# An antibody Fv and its interface with a UPF0250 protein

The starting design is an antibody Fv modelled against UPF0250 protein CMP95_11285 from Gammaproteobacteria.

Starting design: VH: QVQLVQSGAEVKKPGASVKVSCKAFGYSISLHVIHWVRQAPGQGLEWVGWIQNIIGMTNYAQKFQGRVTMTRDTSISTAYMELSRLRSDDTAVYYCARPSPRYRALDIWGQGTMVTVSS VL: DIQMTQSPSSVSASVGDRVTIACRASESIGNDLNWYQQRPGKAPQLLIYAATNLHSGVPSRFSGSGSGTDFTLTINSLQPEDFATYYCQQSDILESTFGGGTKLEIK

Target: MNNRIPLENLKIQFPCEYPIKVIGTTSPKFFMTVMQILLKYDPSLSLAKTSERMSREGKYTSITFQFFAQGEQQLKSMFAELKNCSMVRLVL

This is the structural model for those sequences.
Amino acid sequence: MNNRIPLENLKIQFPCEYPIKVIGTTSPKFFMTVMQILLKYDPSLSLAKTSERMSREGKYTSITFQFFAQGEQQLKSMFAELKNCSMVRLVL
Amino acid sequence: QVQLVQSGAEVKKPGASVKVSCKAFGYSISLHVIHWVRQAPGQGLEWVGWIQNIIGMTNYAQKFQGRVTMTRDTSISTAYMELSRLRSDDTAVYYCARPSPRYRALDIWGQGTMVTVSS
Amino acid sequence: DIQMTQSPSSVSASVGDRVTIACRASESIGNDLNWYQQRPGKAPQLLIYAATNLHSGVPSRFSGSGSGTDFTLTINSLQPEDFATYYCQQSDILESTFGGGTKLEIK
């Protein structure tokens, strides 16, 4: 069965896996701080659902989370909280 | 089928602004990032920036800070790039492109929009 | 900012030749390196993602290798449609950047 979304307006289909990339200044607390924020919105997150990289000089850290998205409001609230976190430079 | 369709060619005078649109078909841009990449005639690819459409977060190449604005209207699945204070070396084809959600490479490209800046 | 240096800037080759194109990053980018092919007058097309993985539909004569700072695109047994410009792109850190391109021309 083909579930087609109108060409003009495509909507998010929830629930879904949503890969989130968070980039910030490297620090000992960066991963824990970001993980604590994300756990408020997806309690199912675990280390198995994350991957982490640093730049060669160690200035920036990038973490990718396999986030379980349940709704648009959940995503907007989560991104807004990450954006307001002083350790976070960019979220994708 | 997933595709990105861009607005038509523009001819502008120096000092003007241009706004290029990029409409997505076959998926919703609200879950995705849109990149903008330009190419001057006979030159290489130059990254302009991206917009993350959920909250409208943008990230611009340093060269374009202060002159470029990226926006979106998710209700019509359309991203926009506006470049102000145009000069002749802004003459280029401007592409929008979508990164793959899984591997983050630009797997879908718009057809390009030629912007010509001449007196 | 991470600079991407591609070499050579151009190469002349014949159908059937093997060609190697290099891309070097100014700092380690892990495997976050993509390769694109651009034919004249067309938008770029993705060839290789994550340094080594062929994008769907790309012929097996294309291969990517490398990690960290040094990356290579290899084309085995060039075909007429392979005469194009090739770009590497890093997507690891704050800004995405492209290499300067390698124009592959008929000898």
């Amino acid at each position: 069965m083909n579930n087609r979304i109108p060409l003009e307006n495509l909507k998010i289909q929830f629930p879904c896996e949503y890969p989130i990339k968070v980039i910030g200044t490297t620090s000992p607390k960066f991963f824990m701080t970001v993980m604590q924020i994300l756990l408020k919105y997806d309690p199912s997150l675990s280390l198995a659902k994350t991957s982490e990289r640093m730049s060669r000089e160690g200035k920036y850290t990038s973490i990718t989370f396999q986030f379980f998205a349940q709704g648009e409001q959940q995503l907007k609230s989560m991104f807004a909280e990450l954006k307001n976190c002083s350790m976070v430079r960019l979220v994708l | 089928q997933v595709q990105l369709v861009q607005s038509g060619a523009e001819v502008k005078k120096p000092g003007a602004s241009v706004k290029v649109s990029c409409k997505a078909f076959g998926y919703s841009i609200s879950l995705h990032v849109i990149h903008w990449v330009r190419q001057a005639p006979g030159q290489g690819l130059e990254w302009v920036g991206w917009i993350q459409n959920i909250i409208g977060m943008t990230n611009y190449a340093q060269k374009f800070q202060g002159r470029v604005t990226m926006t979106r209207d998710t209700s019509i699945s359309t991203a926009y790039m506006e470049l102000s204070r145009l000069r002749s070396d802004d003459t280029a084809v401007y592409y929008c492109a979508r990164p793959s959600p899984r591997y983050r490479a630009l797997d879908i490209w718009g057809q390009g929009t030629m912007v010509t800046v001449s007196s | 900012d991470i600079q991407m240096t591609q070499s050579p800037s151009s190469v002349s080759a014949s159908v059937g030749d093997r060609v190697t194109i290099a891309c070097r990053a100014s700092e380690s980018i892990g495997n976050d390196l993509n390769w694109y092919q651009q034919r004249p007058g067309k938008a770029p097309q993705l060839l290789i993602y994550a340094a080594t993985n062929l994008h769907s539909g790309v012929p097996s004569r294309f291969s990517g290798s490398g990690s960290g700072t040094d990356f290579t695109l290899t084309i085995n047994s060039l075909q007429p449609e392979d005469f194009a410009t090739y770009y590497c792109q890093q997507s690891d850190i704050l800004e995405s950047t492209f290499g300067g391109g390698t124009k592959l021309e008929i000898k």

The prefixes H: and L: mark the antibody's heavy and light chains, and unprefixed residues belong to the target. Numbering is sequential along each chain.

CDR-H2 lays H:Trp50, H:Ile54, H:Ile55 and H:Met57 across a largely hydrophobic patch running from Lys76, Phe79 and Lys83 on a helix to Leu90, Val91 and Leu92 on a strand. H:Leu31 rests against Ile12, while L:Asp32 and L:Asp92 form salt bridges with Arg53. All structures and binding effects here are computed predictions, and experiments might show otherwise.

Each design is compared with the parent sequence, the best one up to that point.

## CDR-H2 and CDR-L3

Is the H:I54Q design predicted to be a stronger binder than the parent sequence, or a weaker one?

Result: A much weaker one. H:Ile54 lies against Lys76 and Phe79, and with glutamine no reliable binding pose emerges. A polar amide probably suits this hydrophobic spot poorly.

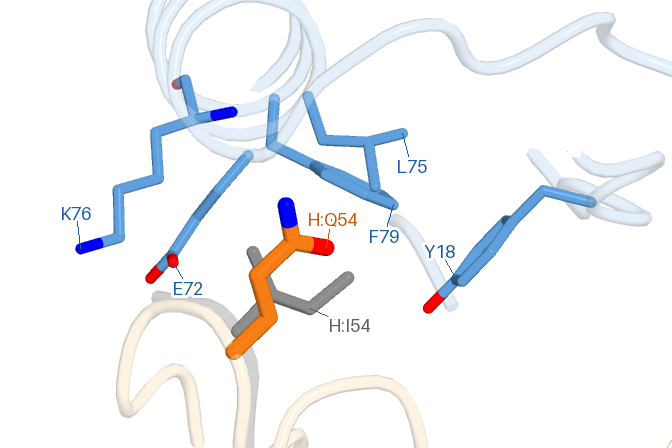
H:I54Q overlaid on the parent's pose near Lys76 and Phe79, with the old side chain gray, the new one orange and target residues blue. Only one of the repeated predictions is pictured each time, with dashes for its possible hydrogen bonds; only those that persist from model to model count as bonds in the text.

Does the H:I55P/L:L94F design retain less predicted affinity than the parent sequence?

Result: Yes, far less. In the parent, H:Ile55 contacts Phe79 and Lys83, and L:Leu94 contacts Tyr60. The variant cannot be placed with confidence. Proline may distort CDR-H2 or phenylalanine may crowd Tyr60, but their effects cannot be separated.

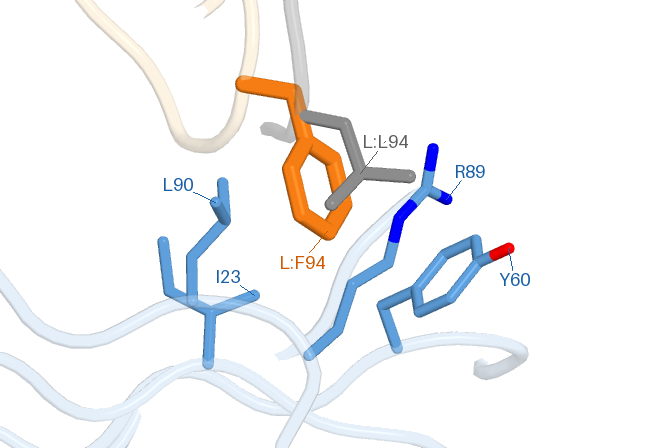
L:L94F with Ile23, Tyr60, Arg89 and Leu90.

## CDR-H3 and the CDR1 loops

Does H:P101L reduce the antibody's modelled affinity?

Result: No, it seems to increase greatly. Proline only grazes Pro19, whereas leucine nestles against Ile12, Tyr18 and Pro19. The longer hydrophobic side chain appears to fill an underused site. H:P101L is carried forward.

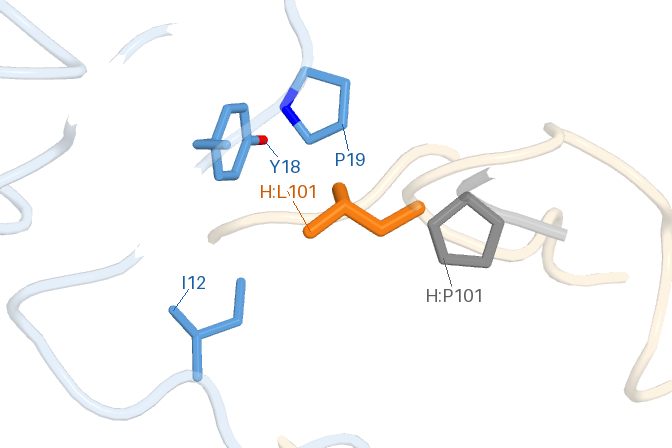
H:P101L with Ile12, Tyr18 and Pro19.

Does the L:I29D design gain or lose affinity?

Result: Neither; predicted affinity is roughly conserved. Isoleucine hydrogen-bonds to Arg53 through its backbone, while aspartate hardly reaches that residue. The added charge makes no salt bridge, and the parent is kept.

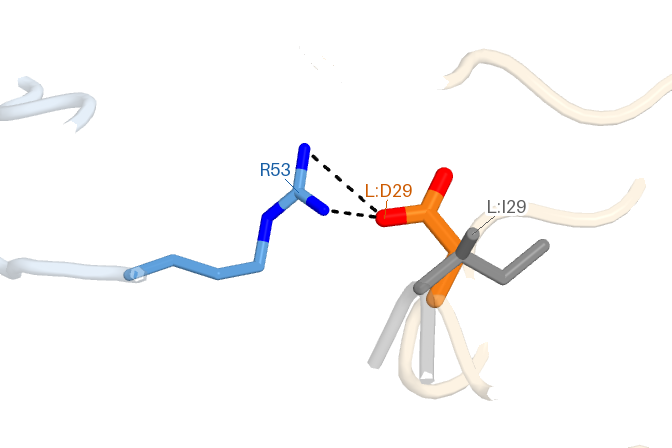
L:I29D with Arg53.

Which better describes the H:Y27R design, a stronger binder or a weaker one?

Result: A much weaker one, by prediction. Tyrosine only brushes Leu10, and arginine lies along Lys11. Elsewhere, H:Leu31 loses its backbone hydrogen bond to Tyr18, and H:Gln52 leaves Leu92. The tyrosine may support the shape of CDR-H1 despite touching little of the target.

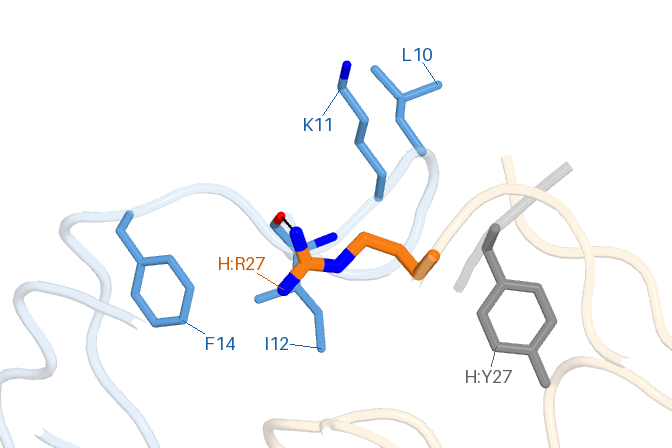
H:Y27R with Leu10, Lys11, Ile12 and Phe14.

## The CDR3 loops and the target's two ends

Does the H:D107R/L:D92E design retain less affinity than the parent sequence?

Result: No, it is predicted to hold more. H:Asp107 scarcely meets Glu8, but arginine forms a salt bridge with it, hydrogen-bonds to its backbone and lies against Leu7 and Leu10. L:Glu92 keeps the Arg53 salt bridge and adds a backbone hydrogen bond to Lys21.

H:Arg98, H:Ser100 and L:Tyr49 also gain contacts with the target's N-terminal loop, while L:Asp32 loses its salt bridge to Arg53. Pairing opposite charges at Glu8 plausibly helps, though this design alone cannot divide the credit. Both substitutions are carried forward.

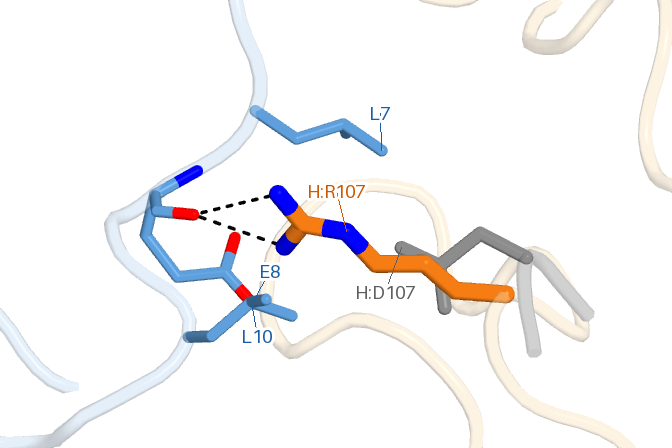
H:D107R with Leu7, Glu8 and Leu10.

Does H:R104G reduce the computed affinity?

Result: Yes, it seems to decrease. Arginine hydrogen-bonds to the backbones of Pro19 and Leu92 and rests on Leu92. Glycine makes no lasting contact, and H:Arg102 loses its backbone hydrogen bond to Glu8. The long side chain probably helps anchor CDR-H3.

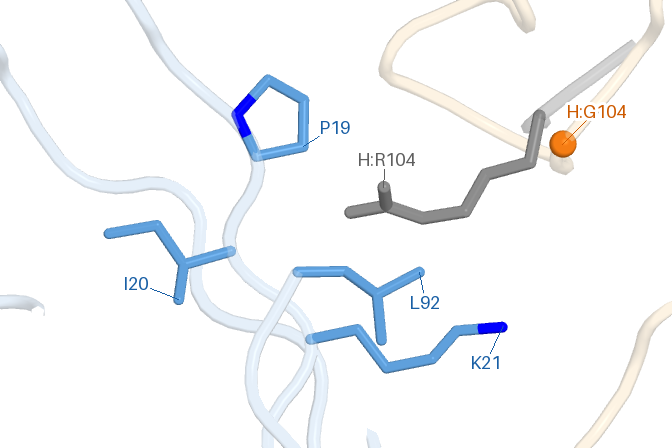
H:R104G with Pro19, Ile20, Lys21 and Leu92.

Is the H:Q52N design expected to gain or lose affinity?

Result: It loses predicted affinity. Glutamine touches Phe79 and Leu92, and the shorter asparagine trades that packing for a hydrogen bond to the Val91 backbone. The salt bridge from H:Arg107 to Glu8 also disappears. Reach seems to matter more here than the new bond.

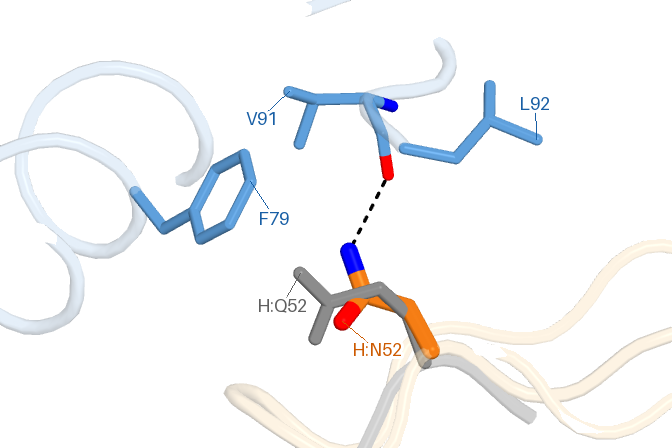
H:Q52N with Phe79, Val91 and Leu92.

Is the H:R104E/H:R107D design modelled as a stronger binder or a weaker one?

Result: A much weaker one. H:Glu104 gains a salt bridge to Lys21 but gives up arginine's bonds to the target backbone. H:Asp107 puts a negative charge beside Glu8 in place of a salt bridge. The pose shifts, and H:His32 and H:Arg98 lose contacts with Ile12 and Leu10. Either substitution, or both, may be responsible.

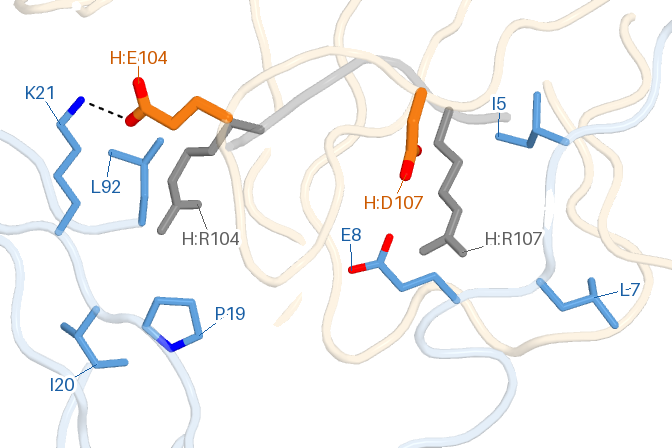
H:R104E/H:R107D with Leu7, Glu8, Pro19, Lys21 and Leu92.

## Around the CDR2 loops

Does the L:T52Q design retain less predicted affinity than the parent sequence?

Result: No, about the same. Threonine hydrogen-bonds to Asn3, and glutamine leans against it instead. The two contacts appear interchangeable, and threonine stays.

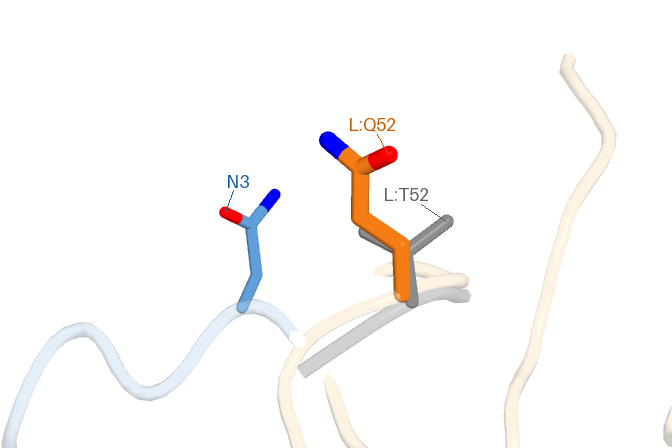
L:T52Q with Asn3.

Does L:L54T reduce the antibody's affinity?

Result: No, predicted affinity seems steady. Leucine touches Asn2 and Arg4 and pairs its backbone with that of Asn3, whereas threonine hydrogen-bonds to Asn2. L:Val58 and L:Ser60 lose backbone bonds to this tail, while L:Ser26 gains one to Arg56. These changes may offset one another, and the parent is kept.

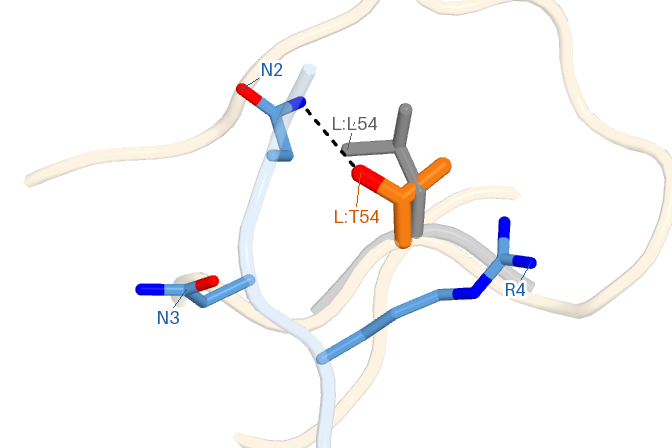
L:L54T with Asn2, Asn3 and Arg4.

Does the H:M57V design gain or lose affinity?

Result: It loses modelled affinity. Methionine spans Lys83, Leu90 and Val91, but valine reaches only Lys83. Among other changes, H:Arg104 loses its bond to the Pro19 backbone. A long, flexible side chain seems better able to bridge helix and strand.

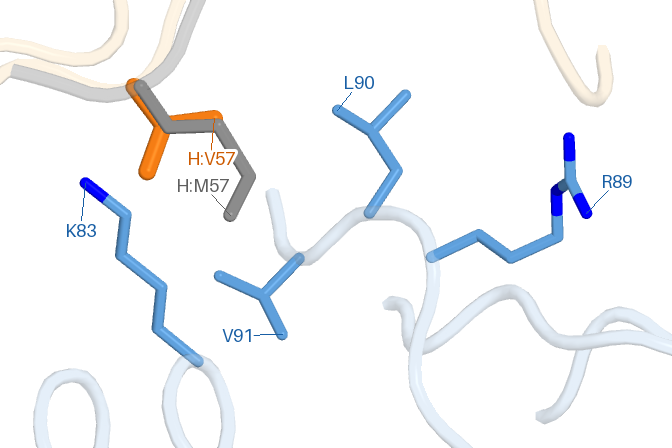
H:M57V with Lys83, Arg89, Leu90 and Val91.

Which better describes the L:Y49R design, a stronger predicted binder or a weaker one?

Result: A much weaker one. This framework tyrosine hydrogen-bonds to the Ile5 backbone and sits against Leu7, while arginine finds no stable partner on the target. The pose moves, and H:His32, H:Arg98 and H:Ser100 lose contacts with the N-terminal loop. The ring probably helps seat that loop against both chains.

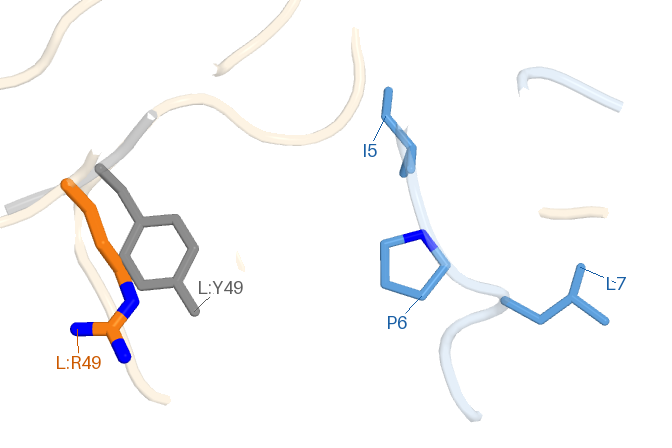
L:Y49R with Ile5, Pro6 and Leu7.

## CDR-L3 at Arg53

Does the L:E92D design retain less computed affinity than the parent sequence?

Result: No, about the same. Aspartate keeps the Arg53 salt bridge, and L:Asp32 regains its own, although backbone bonds to Lys21 are lost. Since this reversal changes so little, H:D107R probably supplies the earlier pair's gain. The parent is unchanged.

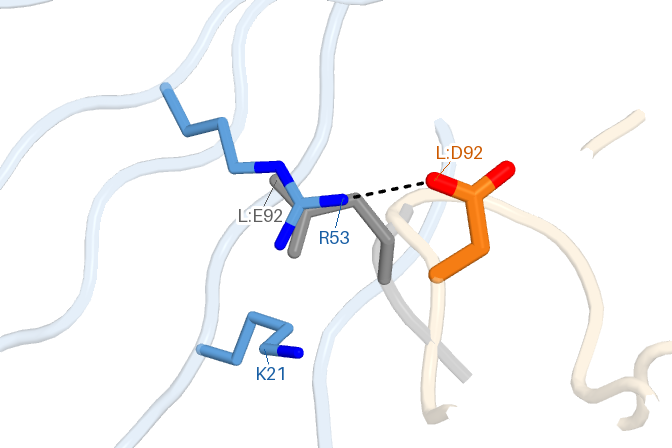
L:E92D with Lys21 and Arg53.

Does L:E92W reduce the predicted affinity?

Result: No, it seems to increase. Tryptophan gives up the salt bridge but keeps the Arg53 packing and the backbone bond to Lys21. It adds hydrogen bonds from its own backbone to Arg53 and from its side chain to the Met54 backbone. L:Asp32 takes over the salt bridge, so Arg53 may benefit from having both an aromatic neighbour and an acidic one. L:E92W is carried forward.

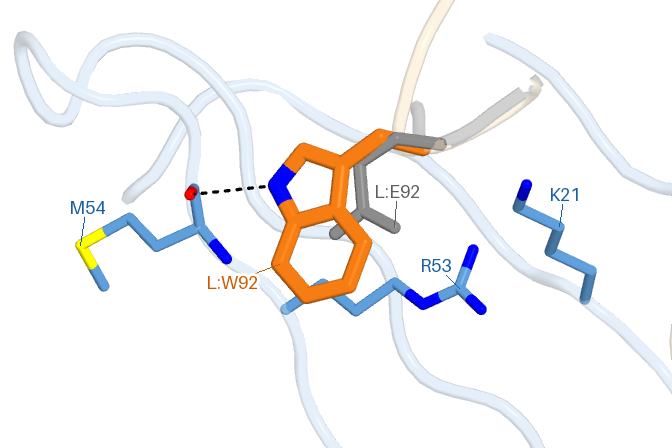
L:E92W with Lys21, Arg53 and Met54.

## CDR-H2, CDR-L1 and CDR-L2

Does the H:Q52W design gain or lose affinity?

Result: It loses a great deal of predicted affinity. Glutamine fits against Phe79 and Leu92, but tryptophan yields no dependable pose, so contacts cannot explain the loss. Taken with H:Q52N, this suggests a site sensitive to size in both directions.

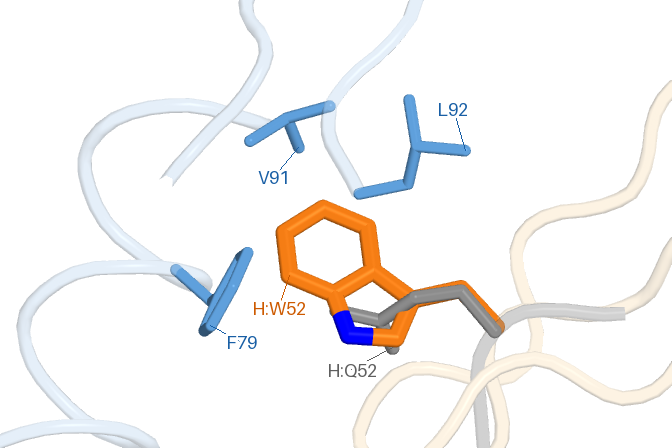
H:Q52W overlaid on the parent's pose, with Phe79, Val91 and Leu92.

Is the L:D32N design expected to be a stronger binder or a weaker one?

Result: A weaker one. Aspartate rests against Arg53 and forms a salt bridge with it. Asparagine holds no consistent contact, and L:Trp92 loses its bond to Met54. Since aspartate and asparagine are similar in size, the missing charge is the likely cause.

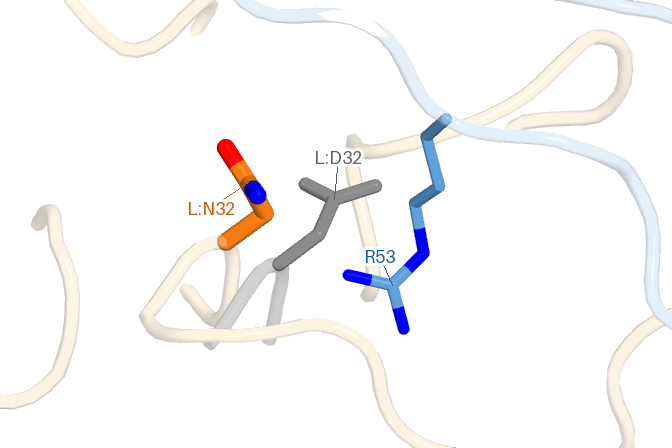
L:D32N with Arg53.

Does the L:L54D design retain less modelled affinity than the parent sequence?

Result: No, about the same. Aspartate drops leucine's contacts with Asn3 and Arg4, and L:Asn53 and L:His55 lose theirs too. These losses do not explain the steady outcome; as with L:L54T, the tip of the target's tail may contribute little. Leucine stays.

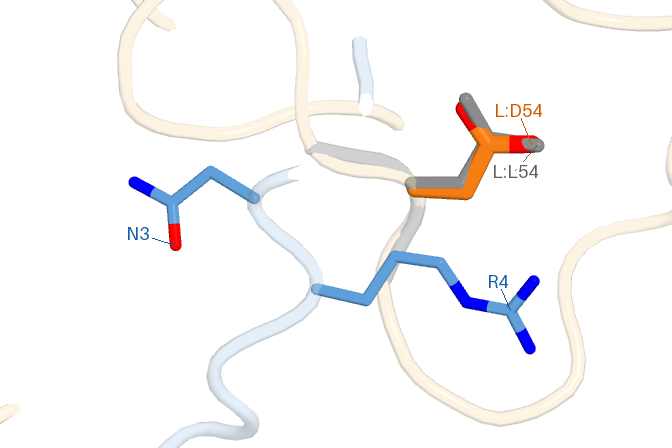
L:L54D with Asn3 and Arg4.

## The whole interface

The best design differs from the start by H:P101L/H:D107R/L:D92W. It has a confidently modelled interface and is predicted to bind far better than the starting design.

Final design: VH: QVQLVQSGAEVKKPGASVKVSCKAFGYSISLHVIHWVRQAPGQGLEWVGWIQNIIGMTNYAQKFQGRVTMTRDTSISTAYMELSRLRSDDTAVYYCARPSLRYRALRIWGQGTMVTVSS VL: DIQMTQSPSSVSASVGDRVTIACRASESIGNDLNWYQQRPGKAPQLLIYAATNLHSGVPSRFSGSGSGTDFTLTINSLQPEDFATYYCQQSWILESTFGGGTKLEIK

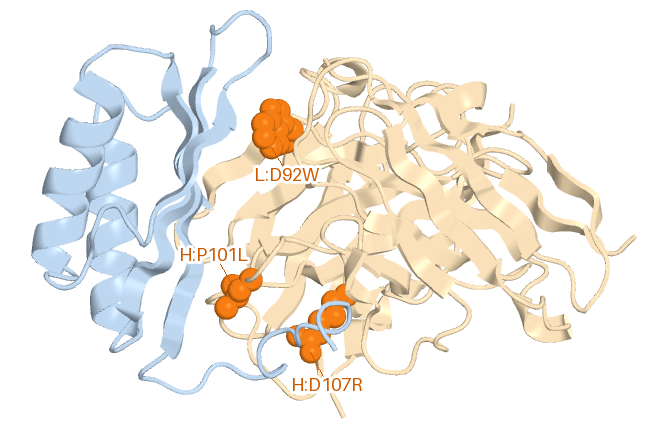
The final complex, with the target pale blue, the antibody pale orange and side chains that differ from the start as orange spheres.

What does this target want from a binder?

Along the N-terminal loop and the start of the next strand, the predictions favor a hydrophobic H:Leu101 against Ile12, Tyr18 and Pro19, a positive H:Arg107 beside Glu8, and an aromatic L:Tyr49 against Leu7. Nearby, they favor H:Arg104 donating hydrogen bonds to the target backbone.

On the patch from Phe79 to Leu92, they favor hydrophobic H:Ile54, long H:Met57 and medium-sized H:Gln52. At Arg53, they favor acidic L:Asp32 together with aromatic L:Trp92.

They disfavor a polar amide at H:54, shorter side chains at H:52 or H:57, a bulky ring at H:52, removal of the arginine at H:104 or the charge at L:32, and arginine in place of H:Tyr27 or L:Tyr49. An acid facing Glu8 also looks best avoided. Positions L:29, L:52 and L:54 tolerate the substitutions tried, with little predicted effect on binding.